# Teaching a nanobody to hold a DUF4926 domain

The target is a DUF4926 domain-containing protein from Candidatus Pacearchaeota.

Target sequence: MNTKYKRHQKVKLLQAPDPEDVEYHTENLANEEAAQTTPIEAGMLGEINVILQNGTYHVKILDDKGQELAYAPFDEDSLEAAD

Starting nanobody, numbered sequentially along the chain: QVQLQESGGGLVQAGGSLRLSCAASGTTLSRHIVGWYRQAPGKERELVAGIVGGHYTYYADSVKSRFTISRDNAKNTVYLQMNSLKPEDTAVYYCAALPIPDPDYVYWGQGTQVTVSS

Predicted complex (target, then binder):
Amino acid sequence: MNTKYKRHQKVKLLQAPDPEDVEYHTENLANEEAAQTTPIEAGMLGEINVILQNGTYHVKILDDKGQELAYAPFDEDSLEAAD
Amino acid sequence: QVQLQESGGGLVQAGGSLRLSCAASGTTLSRHIVGWYRQAPGKERELVAGIVGGHYTYYADSVKSRFTISRDNAKNTVYLQMNSLKPEDTAVYYCAALPIPDPDYVYWGQGTQVTVSS
């Protein structure tokens, strides 16, 4: 399957994902005991994690410090290359 | 130490239903992309359904609306509800789990046979 983006490629979100599809990884937040969920919005940066077999992208979404914040699925048209 | 065990396969008449289960030990499936795949004799293994996170699901066109994938995190188990079964659904069904974050390694179950008689 030929795909526009490759694993580990840096991308920028063009659209917010459905909030129900967002998986927040609390690894960076576990020390505080409280889950503060930052809304995932257009303009945030991410990195391709997995190319799903339906052709959508599972994206690692990064916080302001470049650390992993959450994961969510995105259609190709919901992303653009970032470098 | 990570093991996936499928169950729920069997022989069923066309139009019938089966529910497959994929129970995991040695890991937590809620931290994986989980999929059901099937392989009929002489054919390539093909995706049937996948689940990511709590709610995002996707299906092969051939099973859409007839099959439903779901996850029960309390039981560390993923299910495939198969309705309106057809003879062409006959295959060995496998579950597979791809870890998040490090998705470099896919865990596979041993498979469960589903046979749909006409």

Every structure and every verdict on binding below is computed, a prediction drawn from a modeled interface and not a laboratory measurement.

## Round 1: V34F and Y56H

Do V34F and Y56H, made together, reduce the binder's affinity for the target? V34, in CDR1, has no steady contact with the target. Y56, in CDR2, lies against the target's D21, L52 and P73 and hydrogen-bonds to N54 and T56.

Result: Yes, affinity is predicted to decrease. F34 still touches nothing steadily, while H56 keeps only P73. The binder's Y37 also loses its hydrogen bond to the target's Q53. Histidine is smaller than tyrosine and lacks its phenol, which probably explains much of the thinner contact at 56. The starting design remains the reference.

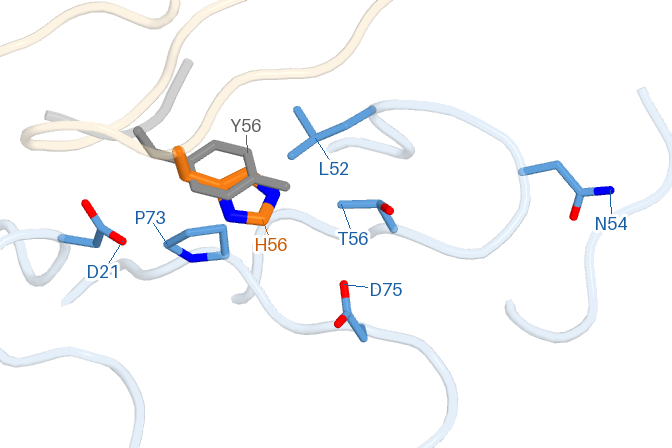
Close-up of Y56H, with the old side chain in gray, the new one in orange and target residues D21, L52, N54, T56, P73 and D75 in blue. Dashes in these pictures mark polar contacts in a single prediction; the description keeps to bonds found in a majority of the models.

## Round 2: I33L and Y58F

What is the expected binding outcome of I33L with Y58F? I33, in CDR1, sits against the target's V50, L52 and H58. Y58, in CDR2, rests on L52 and N54.

Result: Probably diminished binding. L33 keeps V50 and L52 but loses H58. F58 keeps L52 and trades N54 for Q53. Away from the edits, the binder's Y37 and L47 both let go of Q53. These are gentle substitutions, so the likely lesson is that side-chain shape matters here as well as greasiness, though the pair can't be separated. The reference is unchanged.

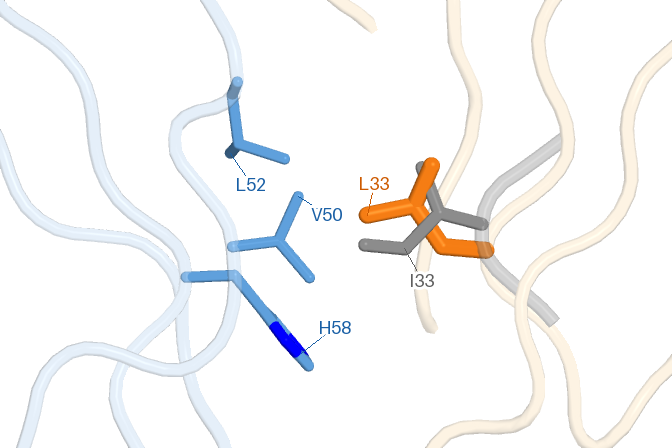
Close-up of I33L with target residues V50, L52 and H58.

## Round 3: Y58K and I100V

I hope you don't mind my asking, but do Y58K and I100V reduce how well the binder holds onto the target? Y58 in CDR2 covers the target's L52 and N54. I100, in CDR3, nestles against H58 and Y71.

Result: Yes, the hold is predicted to be much reduced. V100 keeps both of its neighbors, but K58 does no more than graze T56. The binder's R31 picks up a salt bridge with the target's E32 and a hydrogen bond to the backbone of T26, and neither rescues the design. A charged lysine is probably a poor replacement for an aromatic ring beside a greasy leucine. The starting design is still the reference.

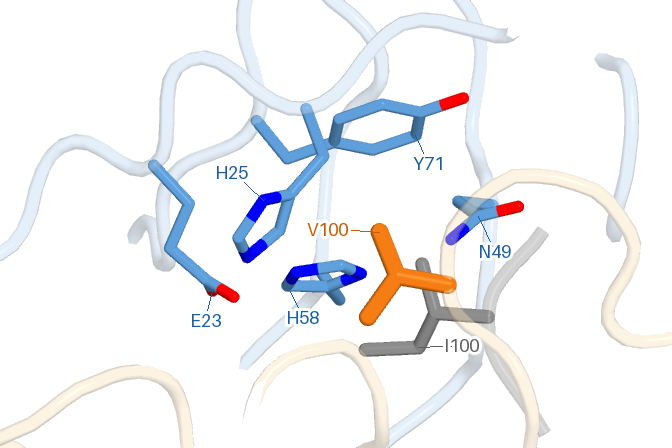
Close-up of I100V with target residues E23, H25, N49, H58 and Y71.

## Round 4: I33N and I100M

Tell me whether I33N with I100M leaves the binder binding the target better or worse than the reference. Both isoleucines touch the target's H58. I33 in CDR1 also meets V50 and L52, and I100 in CDR3 also meets Y71.

Result: Worse, and by a wide margin in the prediction. The model no longer settles on a reliable arrangement of the two proteins, so no new contacts can be read for either residue. Polar asparagine is probably unwelcome against V50 and L52, but the share owed to methionine is unknown. The reference holds its place.

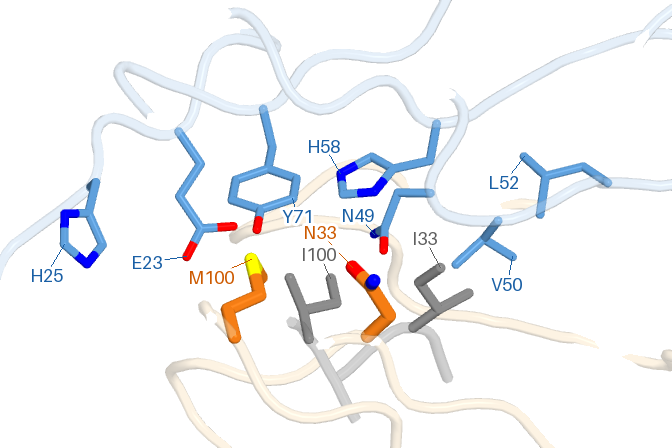
Close-up of I33N and I100M with target residues E23, H25, N49, V50, L52, H58 and Y71.

## Round 5: S30T and L98F

Consider S30T together with L98F. Do they raise, lower, or preserve binding to the target? S30, in CDR1, only brushes the target's E23. L98, at the start of CDR3, presses on V50.

Result: They lower it, by prediction. T30 brushes E23 just as serine did, while F98 has no steady contact with the target. The larger phenylalanine ring apparently can't take over leucine's place against V50. That is the more visible change, though it isn't proof that L98F alone is to blame. The reference carries on as before.

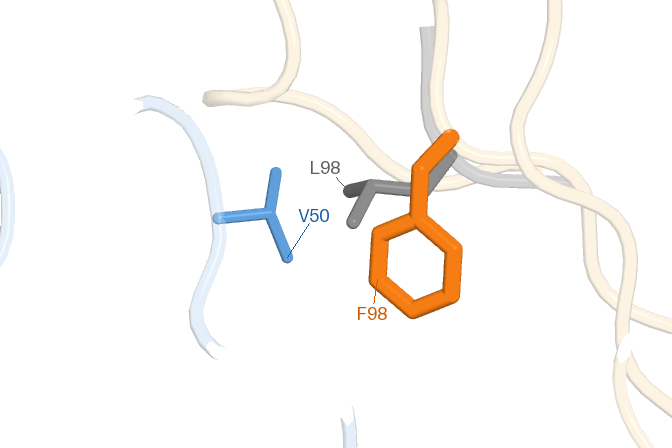
Close-up of L98F with target residue V50.

## Round 6: Y56Q and I100L

Do Y56Q and I100L reduce the binder's affinity for the target? Y56 in CDR2 contacts the target's D21, L52 and P73, with hydrogen bonds to N54 and T56. I100 in CDR3 sits on H58 and Y71.

Result: Yes, affinity is predicted to fall sharply. The modeled complex is too uncertain to assign contacts to Q56 or L100. Glutamine can still hydrogen-bond but has no aromatic ring, so losing that ring is a plausible part of the trouble. The starting design stays the reference.

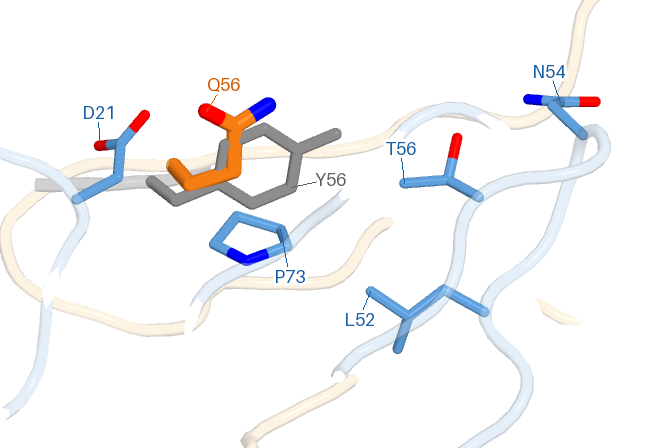
Close-up of Y56Q with target residues D21, L52, N54, T56 and P73.

## Round 7: Y58L and P103R

What is the expected binding outcome of Y58L with P103R? Y58 in CDR2 touches the target's L52 and N54. P103, in CDR3, leans on N49 and V50.

Result: Probably diminished binding. L58 rests on L52 and Q53, much as phenylalanine did at this position. R103 makes no steady contact, and the binder's I33 loses L52. R31 gains a salt bridge with the target's E32 without turning the result around. A long, charged arginine is likely a poor stand-in for a compact proline beside V50. The reference doesn't move.

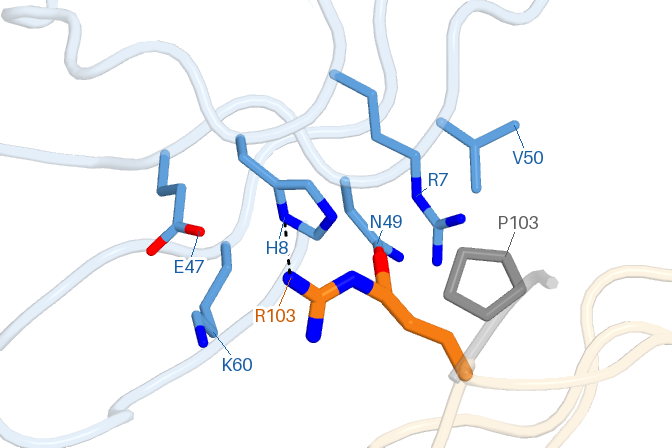
Close-up of P103R with target residues R7, H8, E47, N49, V50 and K60.

## Round 8: Y56A and P103L

I hope you don't mind my asking, but do Y56A and P103L reduce how well the binder holds onto the target? Y56 in CDR2 spans the target's D21, L52 and P73 and hydrogen-bonds to N54 and T56. P103 in CDR3 covers N49 and V50.

Result: Yes, the hold is predicted to weaken greatly. No dependable placement of the binder emerges, so the fate of A56 and L103 can't be described. Alanine removes both the ring and the hydroxyl of tyrosine, which probably leaves a gap in CDR2's contact. The reference is still the starting design.

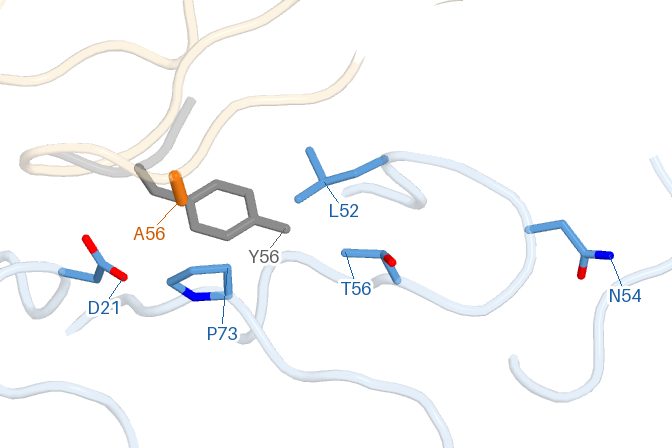
Close-up of Y56A with target residues D21, L52, N54, T56 and P73.

## Round 9: I100Q and D104W

Tell me whether I100Q with D104W leaves the binder binding the target better or worse than the reference. Both sit in CDR3. I100 contacts the target's H58 and Y71, and D104 forms a salt bridge with R7.

Result: Worse, with a large predicted drop. Q100 finds a hydrogen bond to N49 but gives up H58 and Y71. W104 has no steady contact. Trading a negative charge for a neutral ring removes the attraction to R7, a likely contributor alongside the lost greasy contact at 100. The reference survives.

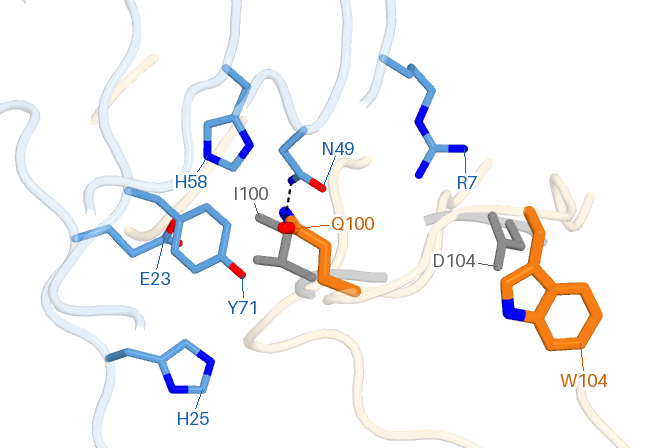
Close-up of I100Q and D104W with target residues R7, E23, H25, N49, H58 and Y71.

## Round 10: S30R and I100R

Consider S30R together with I100R. Do they raise, lower, or preserve binding to the target? S30 in CDR1 skims the target's E23, and I100 in CDR3 sits on H58 and Y71.

Result: They lower it, by prediction. R30 merely skims T26. R100 looks good on paper: it keeps H58 and Y71 and adds a salt bridge with E23. The contacts therefore don't explain the loss, and a new salt bridge is no guarantee of a better design. The reference remains in place.

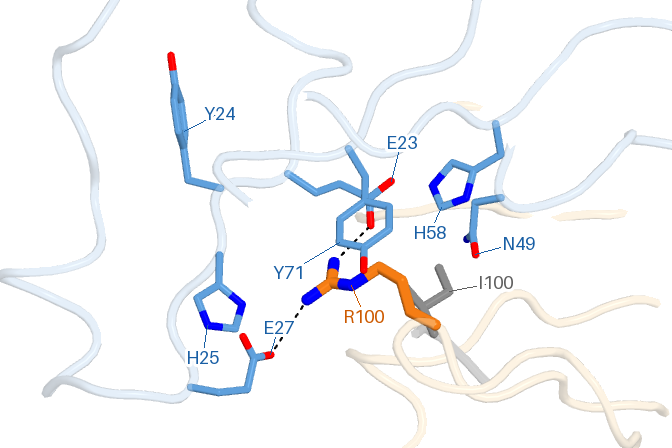
Close-up of I100R with target residues E23, Y24, H25, E27, N49, H58 and Y71.

## Round 11: V52L and Y56Q

Do V52L and Y56Q reduce the binder's affinity for the target? Both positions are in CDR2. V52 touches the target's H58, while Y56 reaches D21, L52 and P73 and hydrogen-bonds to N54 and T56.

Result: Yes, a steep loss of affinity is predicted. Once more the model gives no trustworthy view of the new side chains. Q56 also accompanied a large loss beside a different partner edit, which adds to the suspicion that this position needs an aromatic residue. The effect of V52L remains hidden. The reference is unaltered.

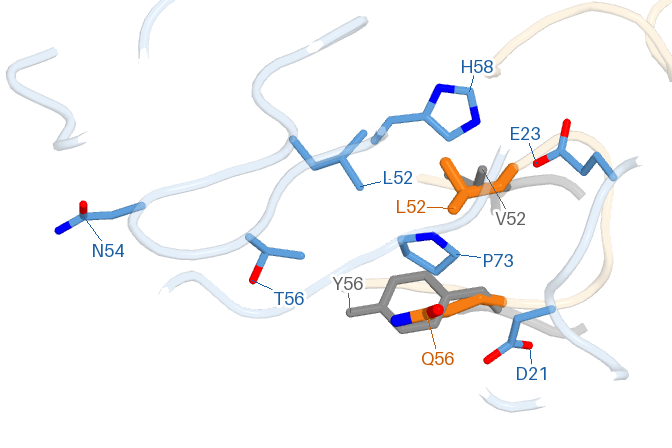
Close-up of Y56Q and V52L with target residues D21, E23, L52, N54, T56, H58 and P73.

## Round 12: V52A and G54K

What is the expected binding outcome of V52A with G54K? V52 in CDR2 rests on the target's H58. G54, in the same loop, only grazes E23.

Result: Probably improved binding. A52 now sits against P73. K54 forms a salt bridge with E20, and its backbone hydrogen-bonds to D21. The binder's Y56 adds T56 and F74, although Y37 and L47 lose their contacts with Q53. A positive lysine beside a negative glutamate is a natural match and a likely contributor. Both edits are carried forward, making this design the new reference.

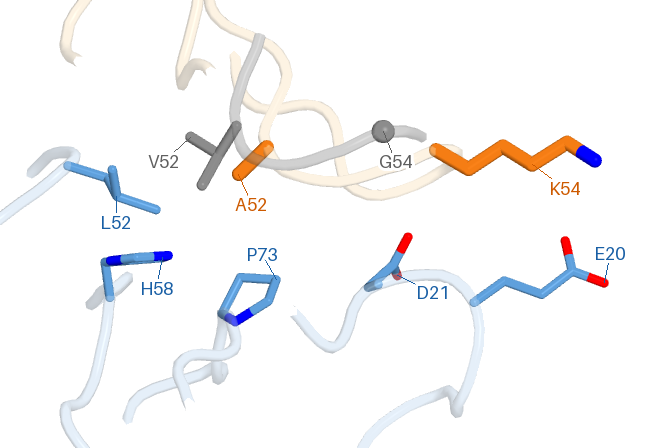
Close-up of V52A and G54K with target residues E20, D21, L52, H58 and P73.

## Round 13: P101Y and Y105T

I hope you don't mind my asking, but do P101Y and Y105T reduce how well the binder holds onto the target? Both are in CDR3. P101 touches the target's Y71, and Y105 has no steady contact.

Result: No, the hold is predicted to become firmer. Y101 keeps Y71 and adds H25, while T105 remains off the target. The backbone of the binder's I100 gains a hydrogen bond to N49. Some contacts made by Y56 and P103 disappear, so this isn't a pure gain. Tyrosine's broad aromatic ring probably helps beside H25 and Y71. The reference now includes P101Y and Y105T.

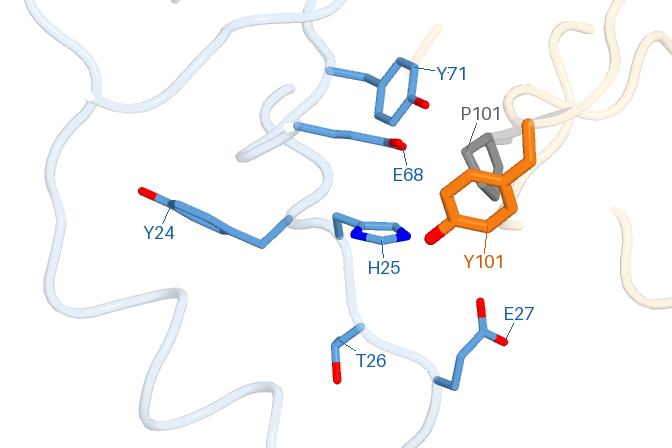
Close-up of P101Y with target residues Y24, H25, T26, E27, E68 and Y71.

## Round 14: K54G and Y101P

Tell me whether K54G with Y101P leaves the binder binding the target better or worse than the reference. These edits restore the starting residues at two positions. K54 in CDR2 lies along the target's E20, with a backbone hydrogen bond to D21. Y101 in CDR3 covers H25 and Y71.

Result: Worse, according to the prediction. G54 retains backbone hydrogen bonds to E20 and D21 but has no side chain to offer. P101 still touches H25 and Y71, while I100 loses its backbone hydrogen bond to N49. Removing lysine's positive charge near E20 is a likely cost. The reference keeps K54 and Y101.

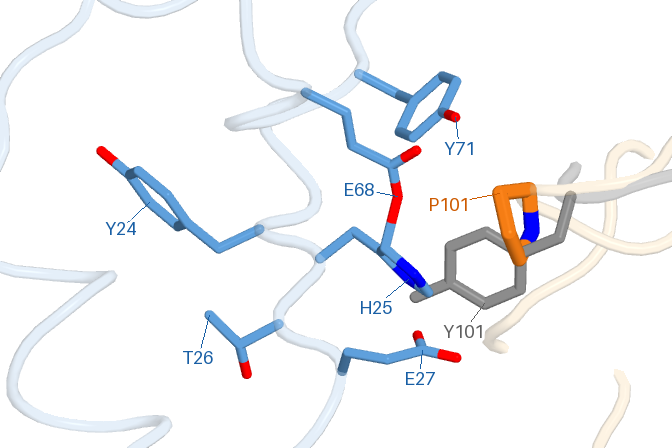
Close-up of Y101P with target residues Y24, H25, T26, E27, E68 and Y71.

## Round 15: R31S and G53Y

Consider R31S together with G53Y. Do they raise, lower, or preserve binding to the target? R31, in CDR1, hydrogen-bonds through its side chain to the backbone of the target's Y24. G53, in CDR2, barely meets D21 and E23.

Result: They lower it, and the predicted fall is large. S31 has no steady contact. Y53, by contrast, meets D21, E23, H58, Y71, A72 and P73 and hydrogen-bonds to H58. Such a rich set of new contacts doesn't explain the poor result, a reminder that counting contacts isn't the same as judging an interface. The reference is retained.

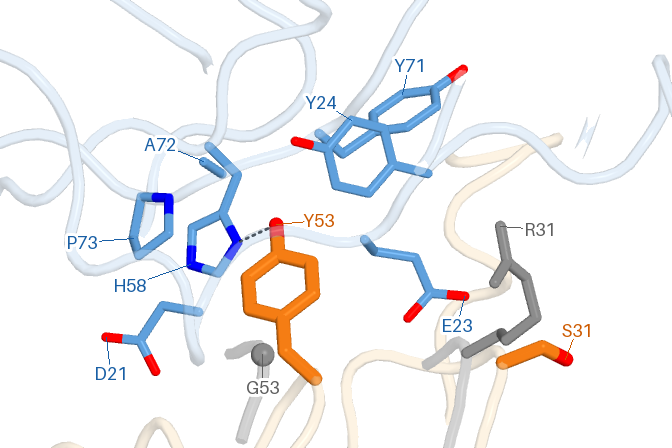
Close-up of G53Y and R31S with target residues D21, E23, Y24, H58, Y71, A72 and P73.

## Round 16: R31Y and V34F

Do R31Y and V34F reduce the binder's affinity for the target? R31 in CDR1 has its side-chain hydrogen bond to the backbone of the target's Y24. V34, nearby, has no steady contact.

Result: No, affinity is predicted to increase. Y31 keeps the bond to Y24's backbone, adds a backbone hydrogen bond to E23, and rests against E23, Y24, T26 and L29. F34 still makes no steady contact. Tyrosine probably suits this spot by pairing a broad ring with a polar hydroxyl. Both edits join the reference.

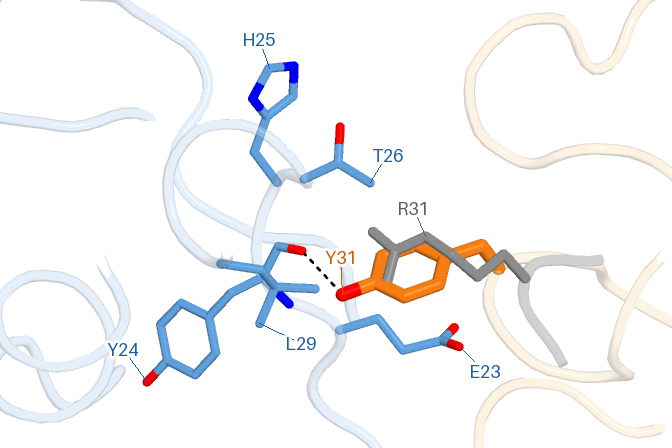
Close-up of R31Y with target residues E23, Y24, H25, T26 and L29.

## Round 17: K54G and Y101P, with Y31 and F34 in place

What is the expected binding outcome of K54G with Y101P in this new setting? K54 in CDR2 still lies along the target's E20 and bonds to D21 through its backbone. Y101 in CDR3 now touches H25, T26 and Y71, and its side chain hydrogen-bonds to the backbone of T26.

Result: Probably diminished binding. G54 keeps backbone hydrogen bonds to E20 and D21, but P101 retains only Y71. Proline has neither tyrosine's ring nor its hydroxyl, which likely accounts for the lost contacts at 101. The reference is unchanged.

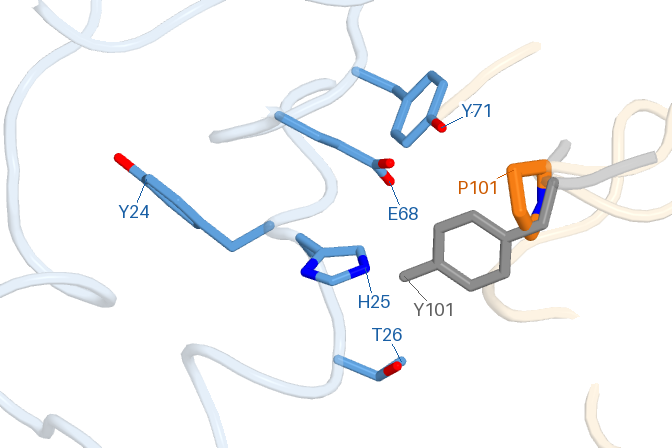
Close-up of Y101P with target residues Y24, H25, T26, E68 and Y71.

## The final design

The best design is the reference from R31Y and V34F, which also carries V52A, G54K, P101Y and Y105T. It is predicted to bind far better than the start, with a confident modeled interface.

Final nanobody: QVQLQESGGGLVQAGGSLRLSCAASGTTLSYHIFGWYRQAPGKERELVAGIAGKHYTYYADSVKSRFTISRDNAKNTVYLQMNSLKPEDTAVYYCAALPIYDPDTVYWGQGTQVTVSS

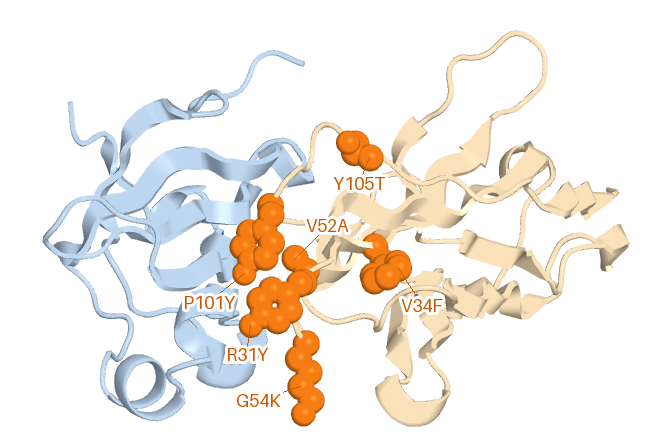
The whole final complex, with the target in pale blue, the binder in pale orange and the side chains that differ from the start as orange spheres.

## What this target wants from a binder

The predictions favor a greasy center framed by aromatic and charged contacts. In the binder, I33 meets the target's V50, L52 and H58, while I100 meets H58 and Y71. Keep both as isoleucine: every replacement tried came with a loss, though always alongside another edit. L98 and P103 also look best left alone near V50.

Keep tyrosine at 56 and 58. Histidine, glutamine and alanine at 56, and phenylalanine, leucine and lysine at 58, all appeared in weaker designs. Tyrosine is also favored at 31 and 101, where it reaches the target's E23 to L29 stretch and, from 101, Y71.

Match charge where the target offers it: lysine at 54 near E20, and aspartate at 104 facing R7. The small alanine at 52 is compatible with the best design, but its own contribution is unproven, as are those of F34 and T105, which make no steady contact.

Avoid polar or charged replacements in the greasy center, and be wary of a bulky tyrosine at 53. Above all, don't trust added contacts by themselves: R100 and Y53 both gained them in designs predicted to bind less well. Since every round paired two edits, testing them singly would be the best way to firm up these lessons.